The target is a DUF3572 family protein from Sphingomonas.

Target sequence: MPVTTPTDAVSLGLIALATAVSDERRARRFLNLTGIGTEELRARAADPAILAALIRFLEAFEPDLVEVAGEIGVKPDELVAARRALEEAEQQ

Starting nanobody, numbered sequentially along the chain: QVQLQESGGGSVQPGGSLTLSCAASGYTDRVELMGWFRQAPGKENEGVAAIFPSLDSITYADSVKGRFTISRDNAKDTVYLRMNSLKPEDTAIYYCASVVKDYSTGRTKAYWGQGTQVTVSS

Predicted structure:
Amino acid sequence: MPVTTPTDAVSLGLIALATAVSDERRARRFLNLTGIGTEELRARAADPAILAALIRFLEAFEPDLVEVAGEIGVKPDELVAARRALEEAEQQ
Amino acid sequence: QVQLQESGGGSVQPGGSLTLSCAASGYTDRVELMGWFRQAPGKENEGVAAIFPSLDSITYADSVKGRFTISRDNAKDTVYLRMNSLKPEDTAIYYCASVVKDYSTGRTKAYWGQGTQVTVSS
């Protein structure tokens, strides 16, 4: 089997975003809790700040983090590592 | 079981154009993401372009904005990447990926294609 998931934090964040918002209730909660509008999300989905916010949202409710990680085929720790990398990119 | 097959790769000179296609086979329920990723020799895999149908969103890596266009045929399970003004740094294996929600089980899975080589050389 070829590559299962990308090692790049932005790529992993994009896959995680798609997986997380496939649940409509979770998607609404994400947008409501973060204050990110649908137009902003459309325009900035690849922005490290948006992707980091998505993963932080999953970390705040572990069942979501575990479910999304499992559906992607990665460990939850890999999502957390991606979030840290995305946040470091923001701070610089 | 969804399978993704890329096609359209090849060799071109700098400034040239190529269009990649990604055809899904098998019955597909709701597609949450169709995207193109690439891996150049000695580099990490990176996202190139993606469509998020449920968000009505299309995104591009900064390095390809204005040169690449991703599109989807609504009547088919096919996504395209039109690549114009190709540069040597675009040389990579290009992979199609999708995230699909299966309505019957409620589960979401990520699928990856086998890859297609794009080579841009003078």

All structures and effects described here are a model's predictions, plausible but not checked by experiment.

## Variant 1: S54N, T108N

Placing two asparagines in the binder, S54N in CDR2 and T108N in CDR3, is expected to reduce affinity. S54 only grazes target V21, whereas T108 rests against target T19 and E71 and hydrogen-bonds to S22. Position 108 has more to lose, but the variant has no reliable bound structure to show the cause. The starting design remains the template, the best design so far.

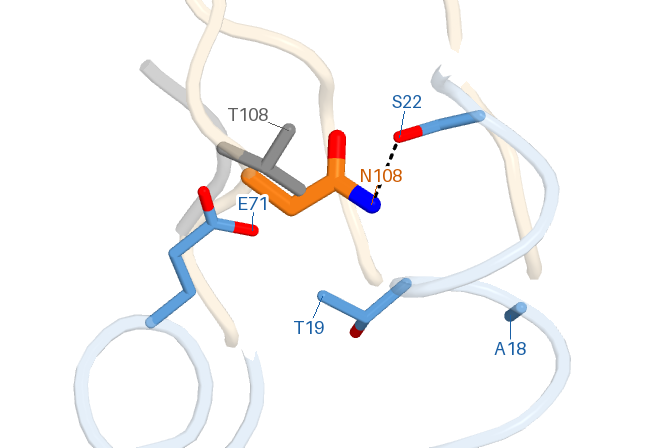
T108N beside target A18, T19, S22 and E71, with the old side chain gray, the new one orange and target residues blue. These views use one predicted model apiece and draw its polar contacts as dashes; some don't hold up in repeat predictions, and the text doesn't count them.

## Variant 2: L33I, F52T, T108Y

A large drop in affinity is predicted for L33I, F52T and T108Y. In the template, L33 in CDR1 and F52 in CDR2 cover target L14 and A18, with F52 also reaching L17. Threonine may leave this nonpolar helix surface poorly covered, and tyrosine may crowd position 108, although the variant cannot be placed with confidence.

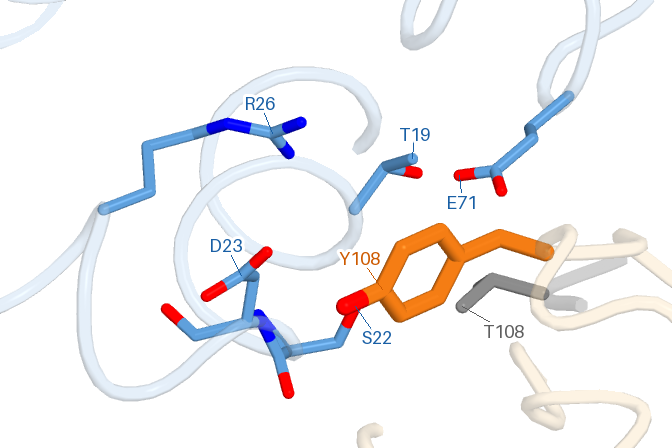
T108Y laid onto the template's pose, near target T19, S22, D23, R26 and E71.

## Variant 3: L55E, S57T, T59V

Three CDR2 mutations, L55E, S57T and T59V, are expected to reduce affinity sharply. The original residues lie against target L41, R42, A45 and A46, and binder S57 hydrogen-bonds to the backbone of R42. No dependable pose emerges. One plausible cost is the charged glutamate where leucine met the target's hydrophobic L41.

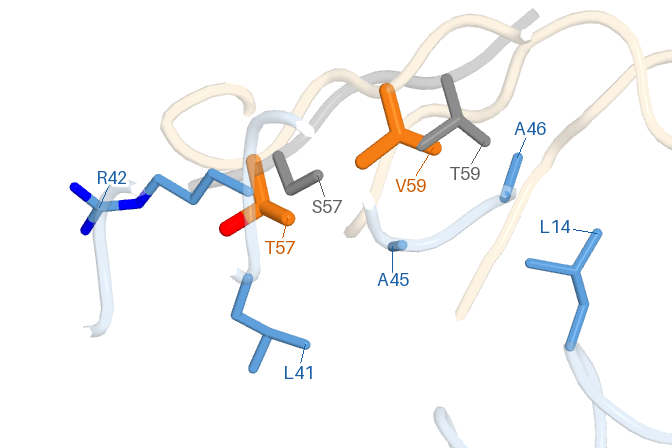
T59V and S57T with target L14, L41, R42, A45 and A46.

## Variant 4: F52L, S54N, V99L, T108N

Together, F52L, S54N, V99L and T108N are expected to enhance affinity. Binder L52 keeps target L14 and A18 but gives up L17, which binder L55 picks up. In CDR3, L99 holds target I15 without A18, and N108 trades threonine's contacts for a hydrogen bond to target T19. Binder N54 stays peripheral, while the backbone of framework G47 gains a hydrogen bond to target D8.

The two asparagines were unfavorable in variant 1, so the benefit probably depends on one or both leucines refitting the hydrophobic patch. All four mutations enter the template.

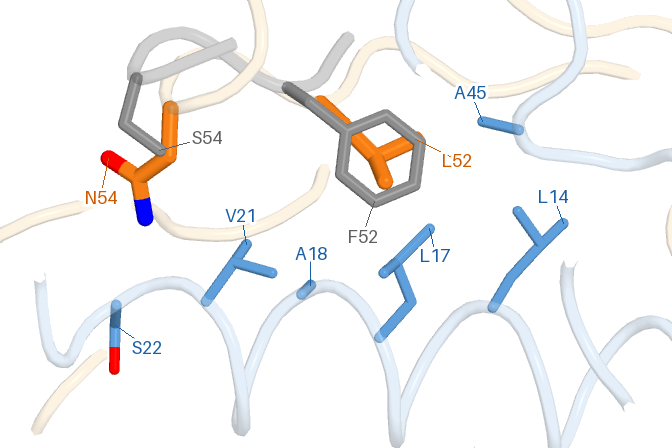
F52L and S54N among target L14, L17, A18, V21 and S22.

## Variant 5: L33I, L99R, R107Y

Predicted affinity falls steeply with L33I, L99R and R107Y. Both template leucines touch target I15, and R107 in CDR3 leans on target E71. The new binding geometry is uncertain, but the chemistry looks mismatched: a positive charge appears beside a hydrophobic residue and disappears beside an acidic one.

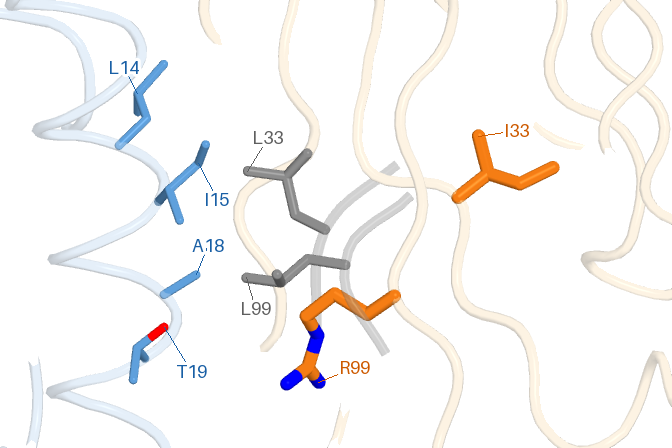
L99R and L33I overlaid on the template's pose, with target L14, I15, A18 and T19.

## Variant 6: L52R, L55P, G106R, R107K

The set L52R, L55P, G106R and R107K is expected to reduce affinity greatly. Binder L52 and L55 together cover target L14, L17, A18, V21 and L41, a nonpolar surface that probably suits neither a charge nor a loop constrained by proline. Binder G106 has no stable contact, and R107K preserves the charge near target E71. Without a trustworthy pose, the CDR2 pair is only the likelier cause.

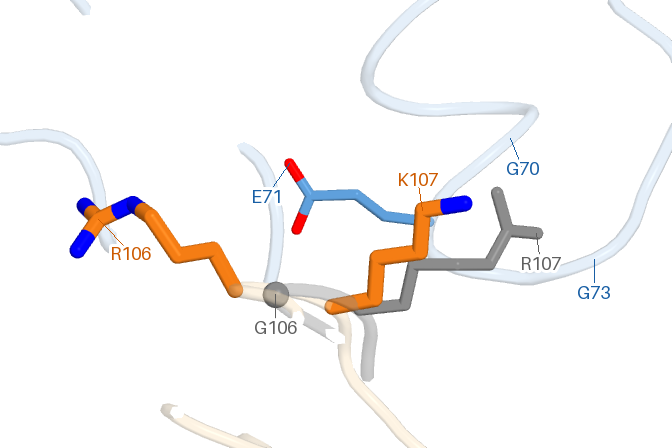
R107K and G106R on the template's pose, near target G70, E71 and G73.

## Variant 7: L52D, S57R, L99V

Much weaker binding is predicted for L52D, S57R and L99V, and the complex is poorly defined. Aspartate is costly to bury against target L14 and A18, while arginine replaces a small hydrogen-bonding residue beside target R42 and could repel it. L99V simply restores the starting residue near target I15.

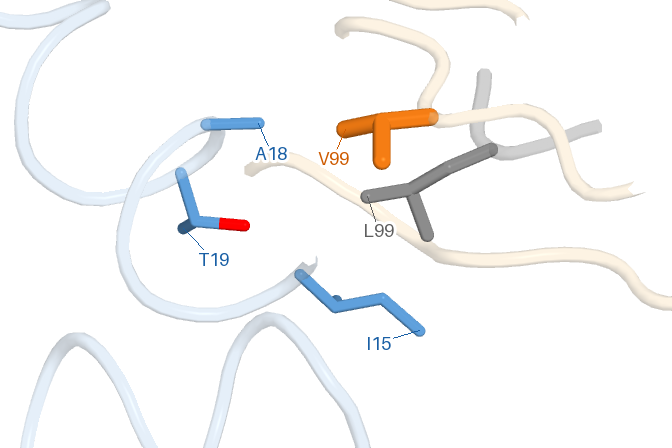
L99V next to target I15, A18 and T19.

## Variant 8: R30L, L33R, L52F, L55F

Combining R30L, L33R, L52F and L55F is expected to cut affinity substantially. Binder R30 hardly reaches target S22, but L33 sits on target L14 and I15, where arginine would struggle to stay hydrated. The two phenylalanines might also crowd CDR2. No convincing pose is available to separate these possibilities.

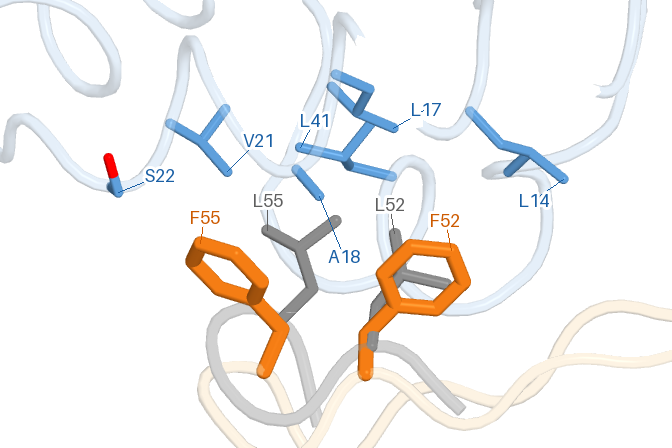
L55F and L52F laid onto the template's pose, with target L14, L17, A18, V21 and L41.

## Variant 9: L55M, D56Y, K101L, N108L

With L55M, D56Y, K101L and N108L, expected affinity drops far below the template's. Leucine can form neither the salt bridge from binder K101 to target E71 nor the hydrogen bond from N108 to target T19. Those losses may explain the result, though the pose is uncertain and the CDR2 mutations near target L41 and R42 could contribute.

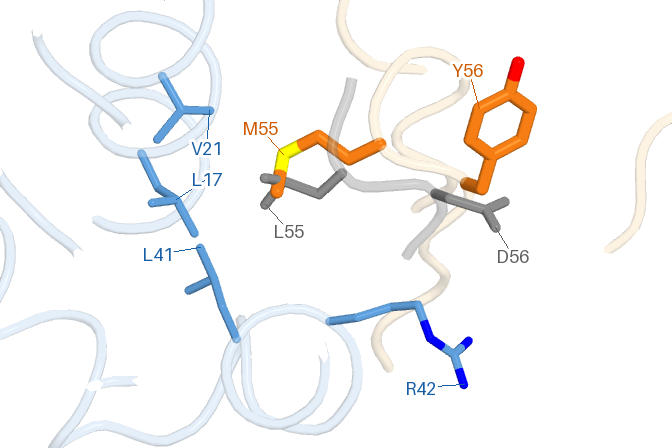
L55M and D56Y on the template's pose, beside target L17, V21, L41 and R42.

## Variant 10: L33I, D56L

The pair L33I and D56L is expected to reduce affinity markedly. Binder L33 contacts target L14 and I15, while D56 only brushes target R42. Isoleucine branches closer to the backbone than leucine and may fit differently, and leucine at 56 may be left exposed. With no reliable structure, the contacts do not explain so large a loss.

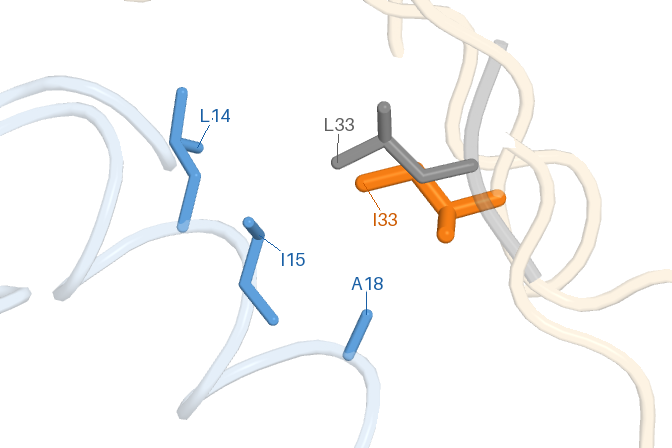
L33I facing target L14, I15 and A18.

## Variant 11: L55M, S57R, T59N, N108S

A heavy loss of affinity is predicted for L55M, S57R, T59N and N108S. All four alter residues that contact the target: L55 at L17, V21 and L41, S57 at R42, T59 at A46, and N108 at T19. Arginine beside target R42 is again a suspect, but the variant finds no clear binding position.

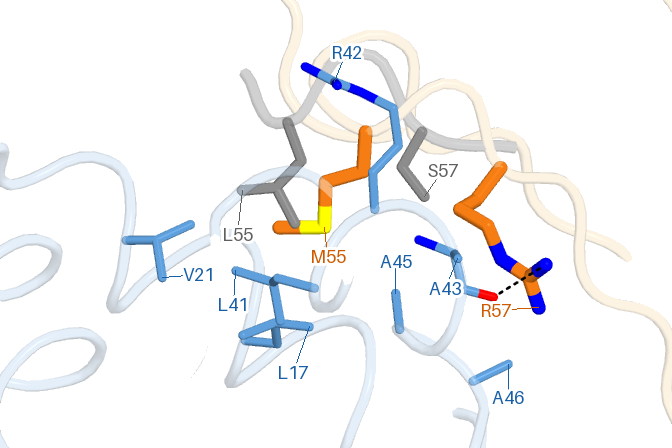
L55M and S57R near target L17, V21, L41, R42 and A45.

## Variant 12: L52E, L55I, N108Y

L52E, L55I and N108Y are expected to reduce affinity severely. Glutamate brings a charge toward target L14 and A18, isoleucine reshapes the side chain facing target L17 and V21, and tyrosine replaces a compact partner for target T19. The pose is unresolved, but losses in variants with either charge at 52 suggest that this site prefers a nonpolar residue.

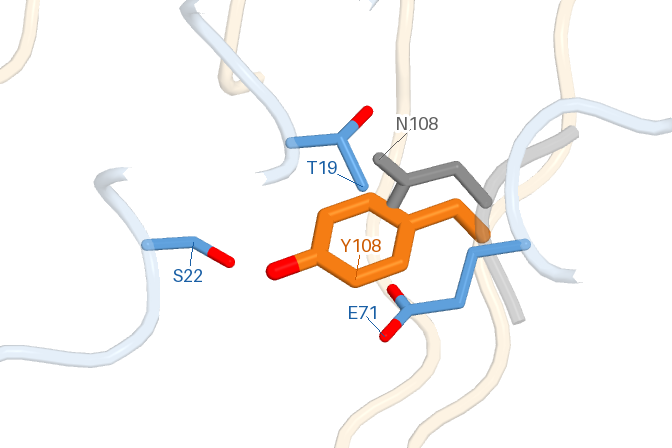
N108Y overlaid on the template's pose, with target T19, S22 and E71.

## Variant 13: L55F, T59E, R107H, A110P

Affinity is expected to fall a long way with L55F, T59E, R107H and A110P. The first three change residues that meet the target around L41, A46 and E71, respectively. Binder A110 has no lasting contact, though proline could distort CDR3. No firm pose singles out a cause.

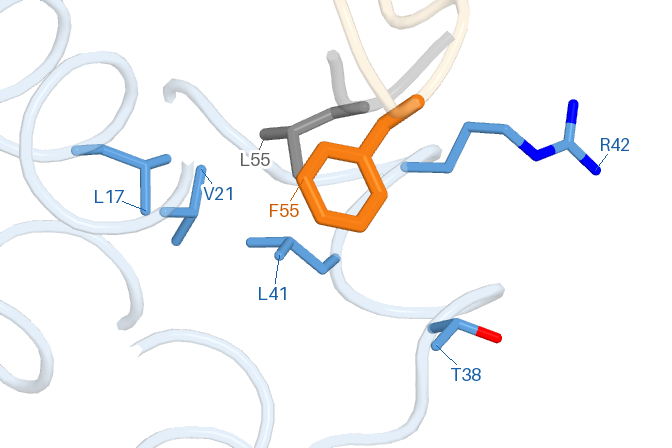
L55F among target L17, V21, T38, L41 and R42.

## Variant 14: D56G, S57V, D102S

D56G, S57V and D102S are expected to enhance affinity greatly. Binder V57 gives up serine's hydrogen bond to the backbone of target R42 but nestles against both R42 and A45. G56 still only skims the target, and S102 makes no steady contact. Elsewhere, framework E44 and N45 gain hydrogen bonds to target T7 and the T4 backbone, and binder K101 meets target S22. Binder L52 and L55 lose target L14 and L41, respectively.

Valine plausibly suits alanine and the nonpolar stem of arginine, and glycine may let the loop settle. Removing two negative charges could also matter, so no one mutation earns the credit. This variant becomes the template.

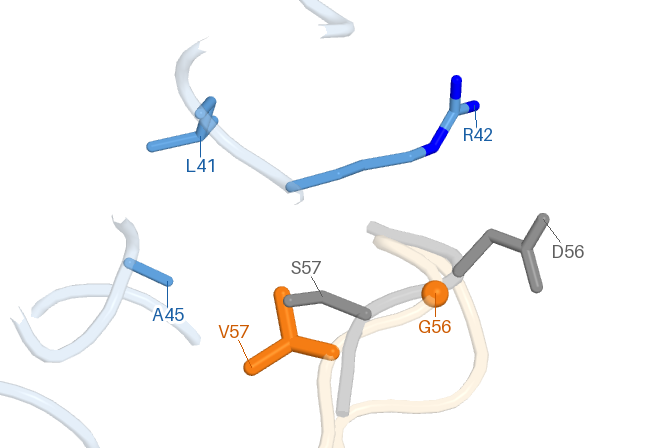
S57V and D56G beside target L41, R42 and A45.

## Variant 15: E32K, L33Y, L52Y, T59N

The prediction for E32K, L33Y, L52Y and T59N is a large reduction in affinity. Binder K32 and N59 retain their predecessors' contacts with target S22 and L14. Both tyrosines lose target A18, with Y33 keeping I15 and Y52 moving to L14 and I15. Although new contacts form elsewhere, binder G47, L55 and V57 let go of target S11, V21 and A45, respectively. The bulky rings may be pushing the interface into a poorer fit.

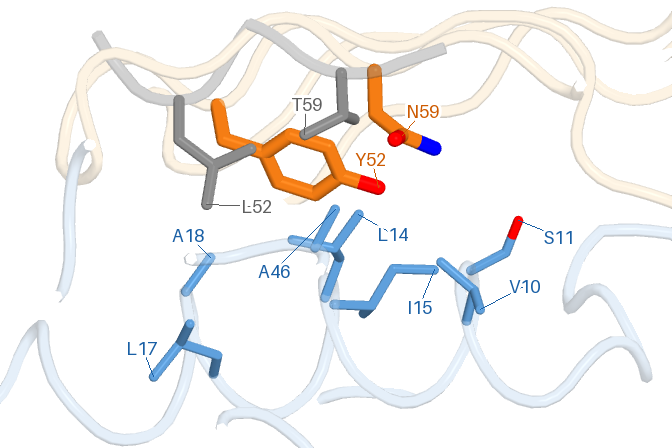
L52Y and T59N with target S11, L14, I15, A18 and A46.

## Variant 16: S104V, A110L

Two CDR3 mutations, S104V and A110L, are expected to enhance affinity. Neither original residue holds a steady contact, and V104 still has none, but the longer L110 reaches target I15. This extra hydrophobic coverage is the likeliest explanation, apparently outweighing a lost backbone hydrogen bond from binder N108 to target E71. Neither mutation is tested alone, and both join the template.

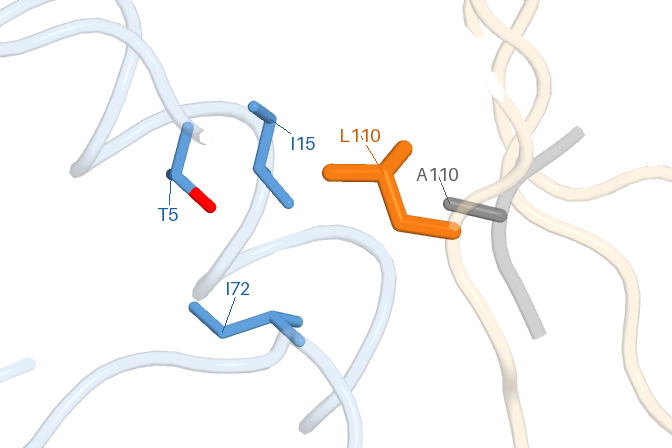
A110L near target T5, I15 and I72.

## Variant 17: L33V, N108L

Introducing L33V and N108L is expected to reduce affinity strongly. Where binder L33 covers target I15 and A18, the shorter valine scarcely reaches A18. L108 still lies against target T19 and E71 but cannot make the hydrogen bonds that the current template's N108 forms with S22 and E71. Framework contacts also shift. Thinner packing and unpartnered polar groups probably both contribute.

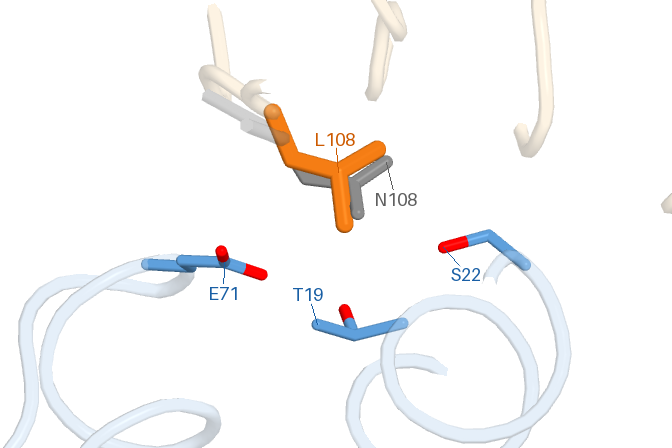
N108L with target T19, S22 and E71.

## Variant 18: L52F, N108F, K109Q

For L52F, N108F and K109Q, predicted affinity is far lower, with no well-defined complex. Phenylalanine at 108 adds bulk and cannot hydrogen-bond to target S22 or E71. L52F returns a larger ring to the space over target A18, and K109Q removes a charge in slight contact with target E71. Position 108 seems the strongest suspect.

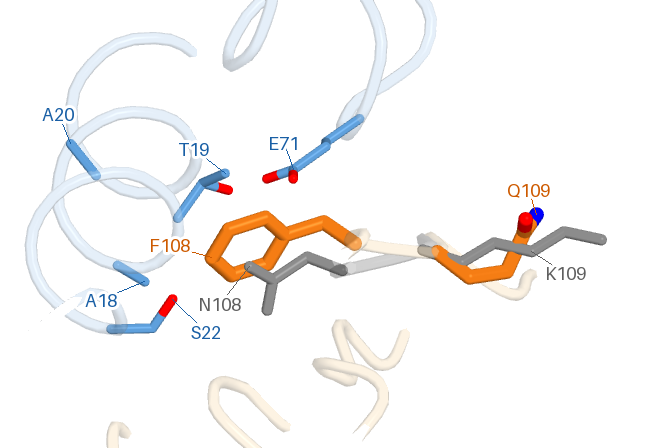
N108F and K109Q laid onto the template's pose, near target T19, S22 and E71.

## The resulting design

Variant 16 is the best overall, with predicted affinity far above that of the starting nanobody. It carries F52L, S54N, D56G, S57V, V99L, D102S, S104V, T108N and A110L.

Final sequence: QVQLQESGGGSVQPGGSLTLSCAASGYTDRVELMGWFRQAPGKENEGVAAILPNLGVITYADSVKGRFTISRDNAKDTVYLRMNSLKPEDTAIYYCASLVKSYVTGRNKLYWGQGTQVTVSS

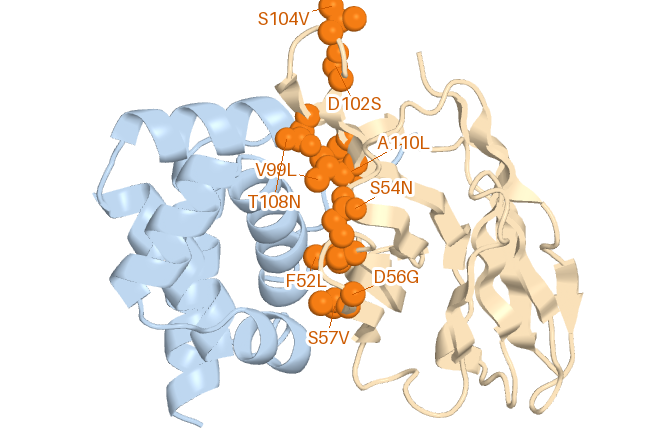
The final complex, with the target pale blue, the binder pale orange and side chains that differ from the start as orange spheres.

## What this target wants from a binder

The predictions favor aliphatic side chains over the target's hydrophobic helix surface. Binder leucines at 33, 52, 55, 99 and 110 together cover target I15, L17, A18, T19 and V21, while binder T59 meets target L14. Beside them, a small hydrophobic residue at 57, preceded by glycine, fits against target R42 and A45.

At the polar edge, the favored residues offer hydrogen bonds or positive charge. Binder N108 bonds to target S22 and E71, K101 bonds to the S22 backbone, and R107 forms a salt bridge with E71. The framework takes part too, with F37, E44, N45, G47, Y95 and W112 holding the target's N-terminal stretch from V3 to I15.

The predictions argue against charges at binder positions 33, 52, 55 and 99, arginine at 57, and aromatic residues or leucine at 108. Every variant that replaces L33, L55 or T59 fares much worse, even when the substitution is conservative. Because mutations always arrive in groups, these preferences are inferred from recurring patterns rather than from isolated changes.